# Nanobody substitutions against a SnoaL-like domain-containing protein from Streptosporangiales

Target sequence: MKEHMMSREVAKEPRDLSRLFFERVNAGDVGGVVELFEPDAVSRFPDGTLAVGHDQLRAAFEELVASGVEFSAVDDRPSLVNGDLAMTSRHLPIGDVPVEVARRQADGSWRWVLDWANVLTS

Starting nanobody, numbered sequentially along the chain: QVKLEESGGGLVQAGRSLRLSCAASEHAFRLDYMGWFRQAPGKERESVAVIRTSDGRTSYADSVKGRFTISRDNAKKTLYLQMNSLKPEDTAVYYCAAELSLPGFFASWGQGTQVTVSS

The predicted pose of the binder on its target:
């Protein structure tokens, strides 16, 4: 059944994930934000806490959306791709290094599986 | 709505000082990073100063180190940029930004305030 897929754009490339995340947060679409992650995805937030799976990710993103902050996407992420896995990272001016891993789905779209806000603090 | 409002820009002689202010909503003030960026005519926007909200660590562009200081007033929800020993090359529109590191890096911008440094 593809009813969900027909109602939202999917990430056709790994780099689409950040754009869709930003657009859906700004639109208040928490369900759409969560859909950018695999059901078992893990995010480590800047304060070191973990969100494991869609229920915990939803709770975190509901709080972000409720804040009313609007964002502009910054497309500055080189991707390293091997088969069905893509890794993105960048070096922030303050020295922090976020890392994300995405995986290709059976329908050819991409979803995040791991999101580590700053790998230099663990 | 969450807004960032810059103020304090203007025309100033080289060698003088200026302090920029950025009024932020409580939610924007609690994001992962806050910072100042600038864009001169015909140039790309560049990071000037950034502060990490969790521990107050700062970072500066090489061109402003020792002259500019970023700071926060938590009670007033205000970000500052103290600009000393101003040079004509500091002329730009200055933007306050609040940034989030989840997933990828995103920024929210104010409208900007013009700083013009005359020799």
């Amino acid at each position: 059944m593809k009813e969900h897929m027909m109602s939202r754009e999917v990430a056709k490339e790994p780099r689409d994930l950040s754009r869709l995340f930003f657009e859906r947060v700004n639109a208040g679409d928490v369900g759409g934000v969560v859909e950018l992650f695999e059901p078992d995805a893990v995010s480590r937030f800047p304060d070191g806490t973990l969100a494991v799976g869609h229920d915990q990710l939803r709770a975190a993103f509901e709080e972000l959306v409720a804040s009313g902050v609007e964002f502009s996407a910054v497309d500055d992420r080189p991707s390293l791709v091997n088969g069905d896995l893509a890794m993105t990272s960048r070096h922030l001016p303050i020295g922090d290094v976020p890392v994300e891993v995405a995986r290709r789905q059976a329908d050819g779209s991409w979803r995040w599986v791991l999101d580590w806000a700053n790998v230099l603090t663990s | 709505q969450v807004k960032l409002e810059e103020s304090g820009g203007g025309l100033v002689q080289a060698g003088r000082s200026l302090r920029l202010s950025c009024a932020a909503s409580e939610h924007a003030f609690r994001l992962d990073y806050m910072g100042w960026f600038r864009q001169a005519p015909g140039k790309e926007r560049e990071s000037v100063a950034v502060i990490r909200t969790s521990d107050g660590r700062t970072s500066y562009a090489d061109s402003v180190k020792g002259r500019f200081t970023i700071s926060r007033d938590n009670a007033k929800k205000t970000l500052y940029l103290q600009m000393n020993s101003l040079k004509p090359e500091d002329t730009a529109v200055y933007y306050c930004a609040a940034e989030l590191s989840l997933p990828g890096f995103f920024a929210s911008w104010g409208q900007g305030t013009q700083v013009t440094v005359s020799s």

All structures and binding outcomes described here were computed, not measured.

## Leu102 to Val

The starting nanobody served as the template, the best design so far. The first candidate shortened its CDR3 residue Leu102, which rested against target Phe45, to Val. Predicted affinity was essentially unchanged. Val only grazed target Phe21 and Asp115, suggesting that the Phe45 contact contributed little.

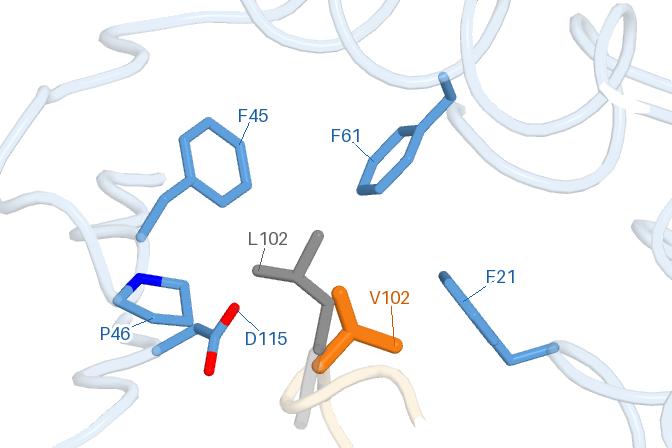
Leu102 to Val near target Phe21, Phe45 and Asp115, with the old side chain gray, the new one orange and target residues blue. Throughout, dashed lines are the polar contacts of just the one model drawn; the text follows the consensus of the predictions, so the two can differ.

## His27 to Glu, Leu31 to Glu and Gly104 to Gln

In CDR1, His27 touched target Ser67, and Leu31 touched target Val69 and Phe71. The backbone of CDR3 Gly104 hydrogen-bonded to target Arg90 and Glu100. Replacing all three ranked far worse, with no reliable binding arrangement. A charge beside hydrophobic residues or crowding at position 104 could have been responsible.

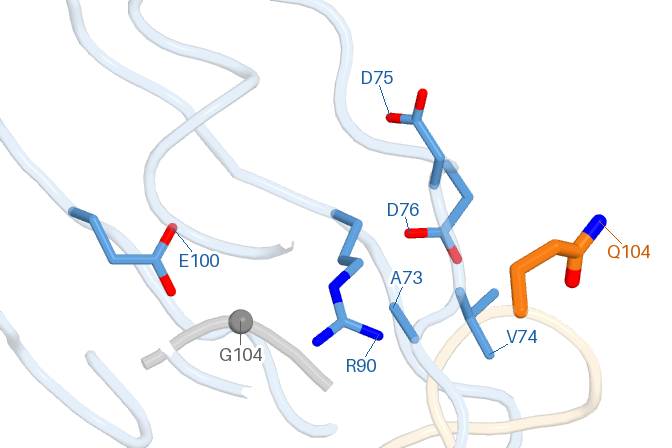
Gly104 to Gln, overlaid on the template's pose, near target Arg90 and Glu100.

## Ala28 to Leu and Ser101 to Arg

Ala28 in CDR1 brushed target Val69, while Ser101 in CDR3 brushed target Pro46, Pro98 and Ala117. Enlarging both was predicted to weaken binding greatly. The complex could not be modelled with certainty, perhaps because one or both side chains lacked room.

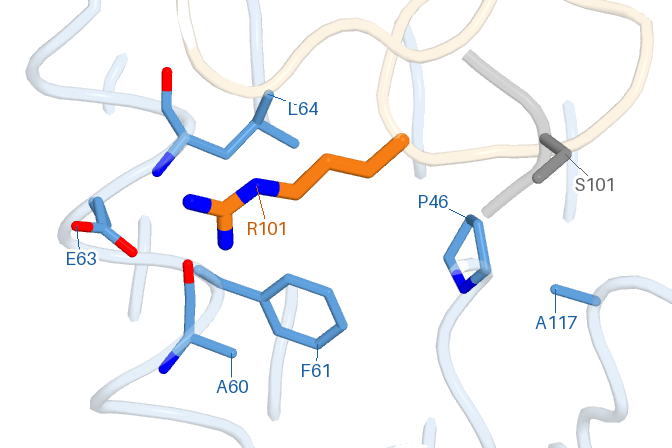
Ser101 to Arg, overlaid on the template's pose, near target Pro46, Phe61 and Ala117.

## Ser108 to Gln

CDR3 Ser108 hydrogen-bonded to the backbone of target Glu70. With Gln there, the candidate ranked about level with the template, which stayed in place. Gln kept the bond and also lay against target Val69 and Glu70, so either polar side chain seemed adequate.

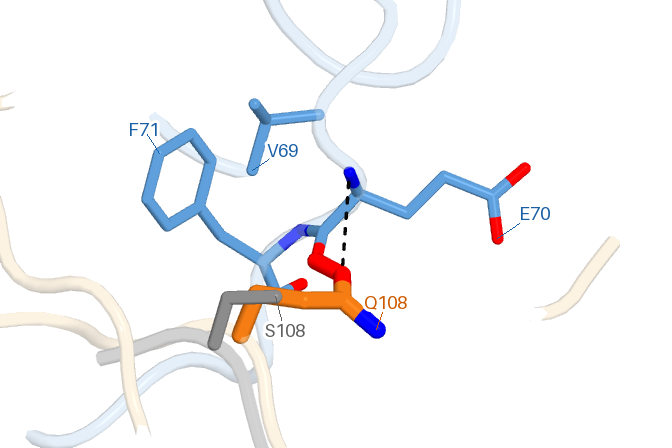
Ser108 to Gln beside target Val69, Glu70 and Phe71.

## His27 to Asn and Pro103 to Leu

His27 contacted target Ser67, and CDR3 Pro103 nestled against target Phe21 and Trp112. Predicted affinity decreased when both were replaced, and the nanobody's placement became uncertain. Proline's compact ring may have suited this aromatic pocket, although the substitution at 27 could also have mattered.

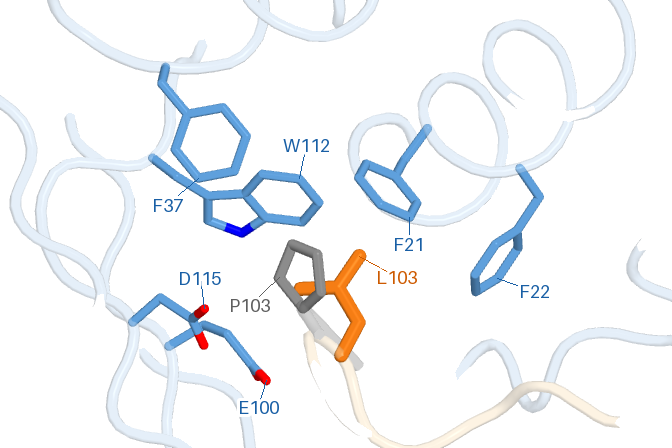
Pro103 to Leu near target Phe21, Phe37 and Trp112.

## Phe106 to Glu

Phe106 in CDR3 lay against target Ser18, Phe21, Phe22 and Phe71. Exchanging it for Glu left the ranking about the same, and the template was retained. Glu touched target Ser72 instead of the aromatic cluster. Elsewhere, binder Leu100 gained a backbone hydrogen bond to target Arg90, while binder Gly104 and Ala107 lost theirs to target Glu100 and Ser72. The contacts did not explain why so drastic a change was tolerated.

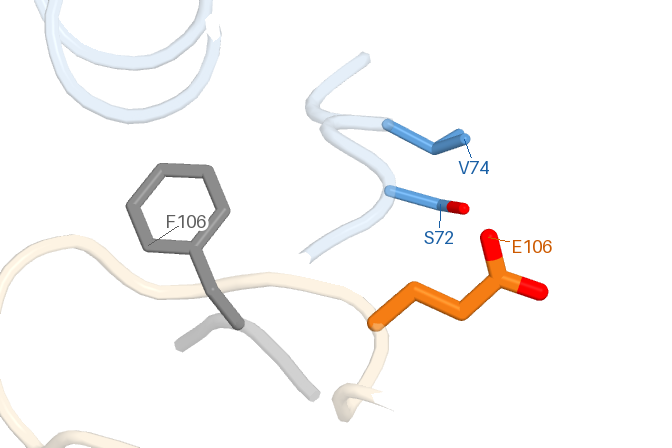
Phe106 to Glu near target Ser72 and Val74, with the old binder overlaid on the new pose.

## Leu102 to Asn

Leu102, still against target Phe45, was next replaced with Asn. This was predicted to strengthen binding, and the candidate became the template. Asn hydrogen-bonded to target Asp115 and the backbone of target Arg44, and also touched Ala117. Binder Pro103 gained contact with target Phe61, while binder Leu100 left target Leu64. The amide probably satisfied polar groups that neither Leu nor Val could.

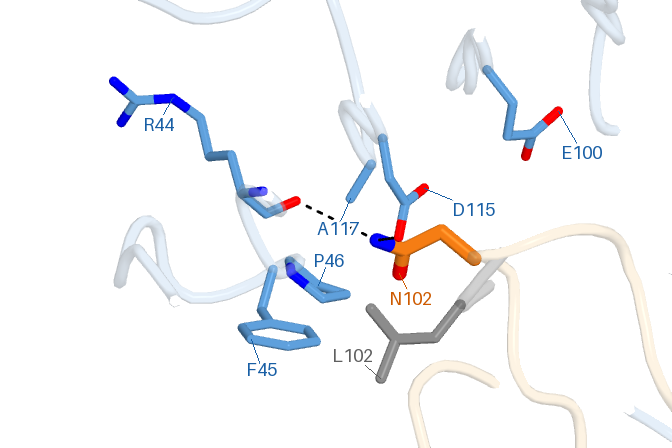
Leu102 to Asn among target Arg44, Phe45, Asp115 and Ala117.

## Tyr33 to Val and Pro103 to Tyr

CDR1 Tyr33 lay along target Leu92 and Ile94 and hydrogen-bonded to Asp96. Pro103 was now surrounded by target Phe21, Phe37, Phe61 and Trp112. The double substitution ranked far below the Asn102 template and yielded no dependable model. Val could not supply the bond to Asp96, and Tyr may have overfilled the pocket.

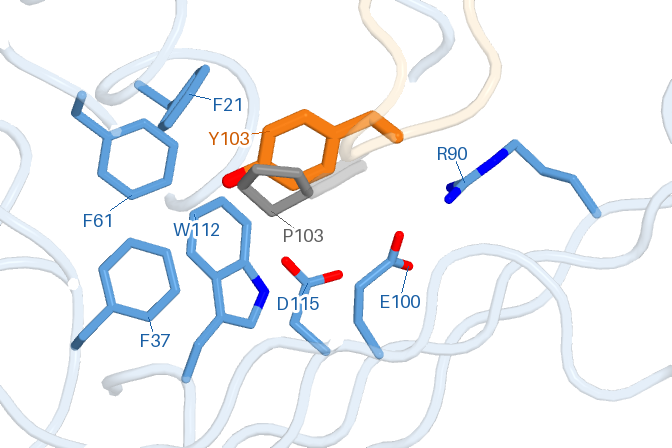
Pro103 to Tyr, overlaid on the template's pose, among target Phe21, Phe37, Phe61 and Trp112.

## Tyr33 to Trp, Leu100 to Asp and Ser108 to His

This candidate altered Tyr33, the partner of target Asp96; CDR3 Leu100, which leaned on target Phe21 and Phe71; and Ser108, bonded to the target's Glu70 backbone. Predicted affinity decreased sharply, leaving the pose unresolved. Placing Asp against aromatic rings was a plausible cause, but either new ring might also have fitted poorly.

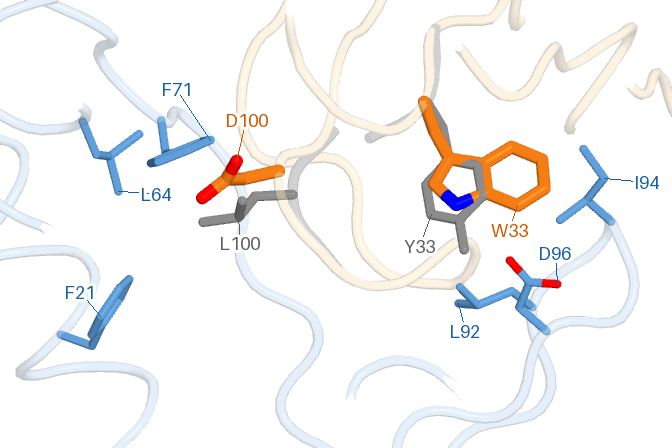
Tyr33 to Trp and Leu100 to Asp, overlaid on the template's pose, near target Phe21, Phe71, Leu92 and Asp96.

## Ile51 to Glu and Asn102 to Ser

Ile51 in CDR2 only skimmed target Ile94, whereas Asn102 bonded to target Arg44 and Asp115. Changing both made no appreciable difference to predicted affinity, so the template stood. Glu51 remained peripheral. Ser102 lost the Arg44 bond but kept the one to Asp115, hinting that the latter mattered more. A new hydrogen bond from binder Arg57 to the target's Ile94 backbone may also have compensated.

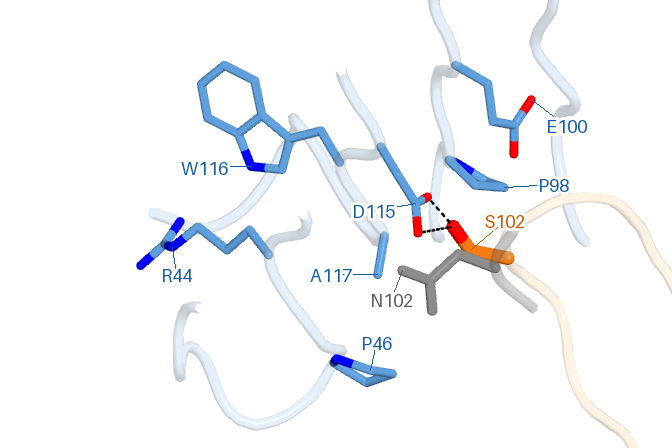
Asn102 to Ser near target Arg44, Asp115 and Ala117.

## Arg57 to Ser

In the template, CDR2 Arg57 rested on target Ile94. The Ser candidate ranked about equally and was not adopted. Ser scarcely reached Ile94, so the long side chain appeared dispensable.

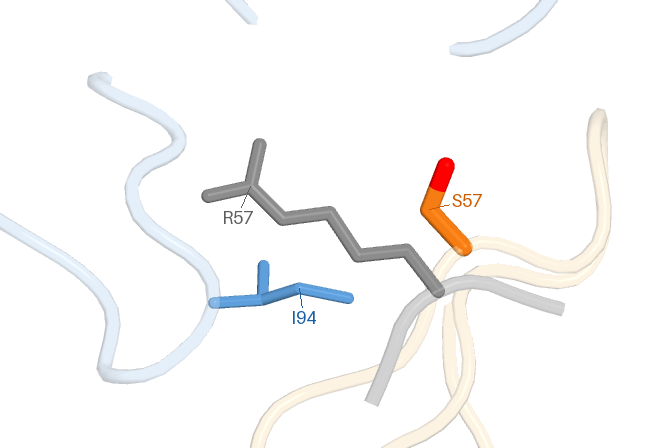
Arg57 to Ser beside target Ile94.

## Leu31 to Phe

Leu31 now made only glancing contact with target Leu64, Val69 and Phe71. With Phe in its place, predicted affinity decreased steeply. The ring did settle against Leu64 and Val69, but CDR3 contacts shifted: Leu100 lost target Phe21, Pro103 lost target Phe61, and Gly104 lost its bond to target Glu100. Although binder Phe105 gained aromatic contacts, the added bulk probably unseated the loop.

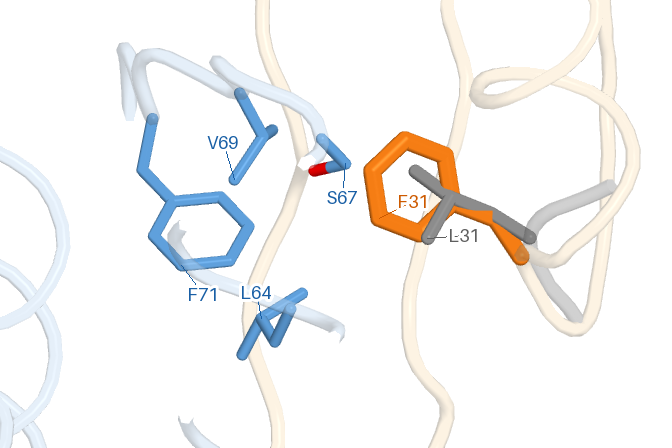
Leu31 to Phe near target Leu64, Val69 and Phe71.

## Tyr33 to Leu, Arg52 to Thr and Ser108 to Ala

Tyr33 hydrogen-bonded to target Asp96, CDR2 Arg52 formed a salt bridge with the same residue, and Ser108 bonded to the target's Glu70 backbone. Substituting all three ranked much worse, and no trustworthy complex emerged. Stripping Asp96 of these partners was a likely cause, though the loss of the Ser108 hydroxyl could not be separated from it.

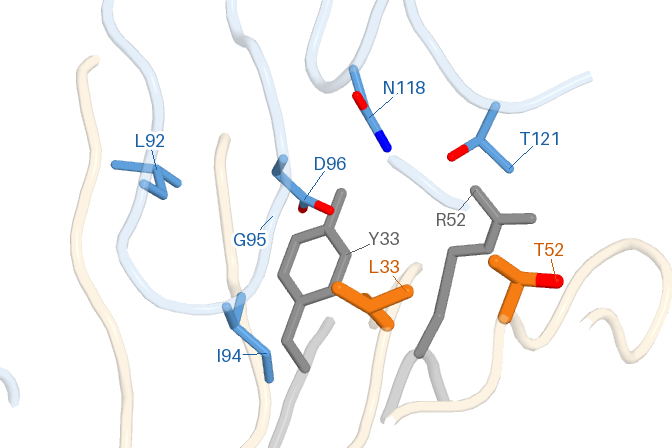
Tyr33 to Leu and Arg52 to Thr near target Leu92, Ile94 and Asp96.

## Ser101 to Thr and Phe106 to Leu

Ser101 sat loosely near several target residues, including Leu92 and Pro98. Phe106 contacted target Ser18, Phe21, Phe22, Phe71 and Val74. Predicted affinity increased with the pair of substitutions, and both entered the template.

Thr101 met target Leu92, and Leu106 kept the hydrophobic contacts while leaving Ser18. Binder Trp109 gained a backbone hydrogen bond to target Ser72, although Asn102 lost its Arg44 bond. CDR3 may have seated more snugly, but neither substitution could be credited alone.

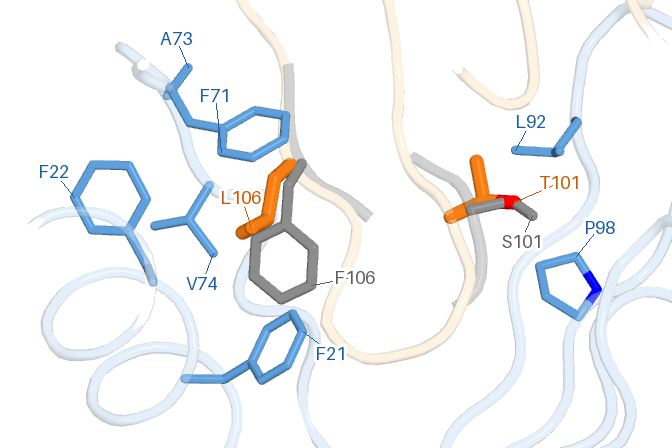
Phe106 to Leu and Ser101 to Thr near target Phe21, Phe22, Phe71, Val74 and Leu92.

## Arg30 to Gly, Tyr33 to His and Ala107 to Ile

Arg30 in CDR1 had no stable target contact, Tyr33 touched target Leu92, Ile94 and Asp96, and CDR3 Ala107 paired backbone to backbone with target Ser72 and Ala73. The candidate ranked better than the Thr101/Leu106 template, and all three substitutions were carried forward.

His33 gave up the hydrophobic contacts but still hydrogen-bonded to Asp96. Ile107 preserved the backbone pairing, Gly30 stayed clear of the target, and Asn102 regained its Arg44 bond. These contacts did not reveal which substitution helped.

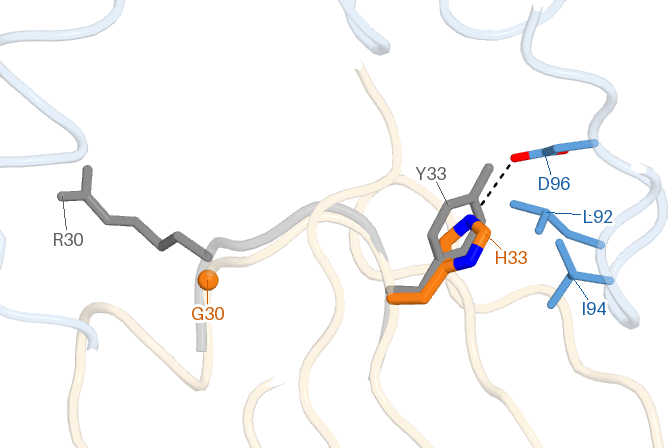
Tyr33 to His and Arg30 to Gly, shown with target Leu92, Ile94 and Asp96.

## The final design

The best design overall carried Gly30, His33, Thr101, Asn102, Leu106 and Ile107. It ranked far better than the starting nanobody, and its interface was predicted with confidence.

Final sequence: QVKLEESGGGLVQAGRSLRLSCAASEHAFGLDHMGWFRQAPGKERESVAVIRTSDGRTSYADSVKGRFTISRDNAKKTLYLQMNSLKPEDTAVYYCAAELTNPGFLISWGQGTQVTVSS

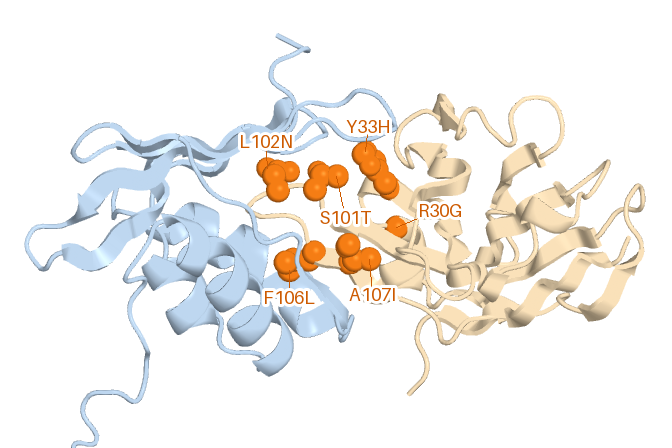
The final complex, with the target pale blue, the binder pale orange and side chains that differ from the start as orange spheres.

## What the predictions favored for this target

CDR3 carried most of the modelled interface. The predictions favored binder Leu100 against target Phe21 and Phe71, compact Pro103 in the pocket lined by target Phe21, Phe37, Phe61 and Trp112, and Leu106 on the neighboring aromatic patch, although Glu had been tolerated in place of Phe106. The clearest preference was at binder position 102, for a small hydrogen-bonding side chain facing target Asp115.

The best designs also kept a small residue at binder position 101, Gly at 104, and main-chain pairing between 107 and target Ser72 and Ala73. Position 108 accepted Ser or Gln, both bonding to the target's Glu70 backbone. Beyond CDR3, target Asp96 was best served by binder Arg52 together with His or Tyr at 33.

The predictions argued directly against Phe at binder position 31. On weaker evidence from combined substitutions, they also disfavored larger side chains at 103 and 104, Arg at 101, acidic residues at 31 and 100, and leaving target Asp96 without its polar partners.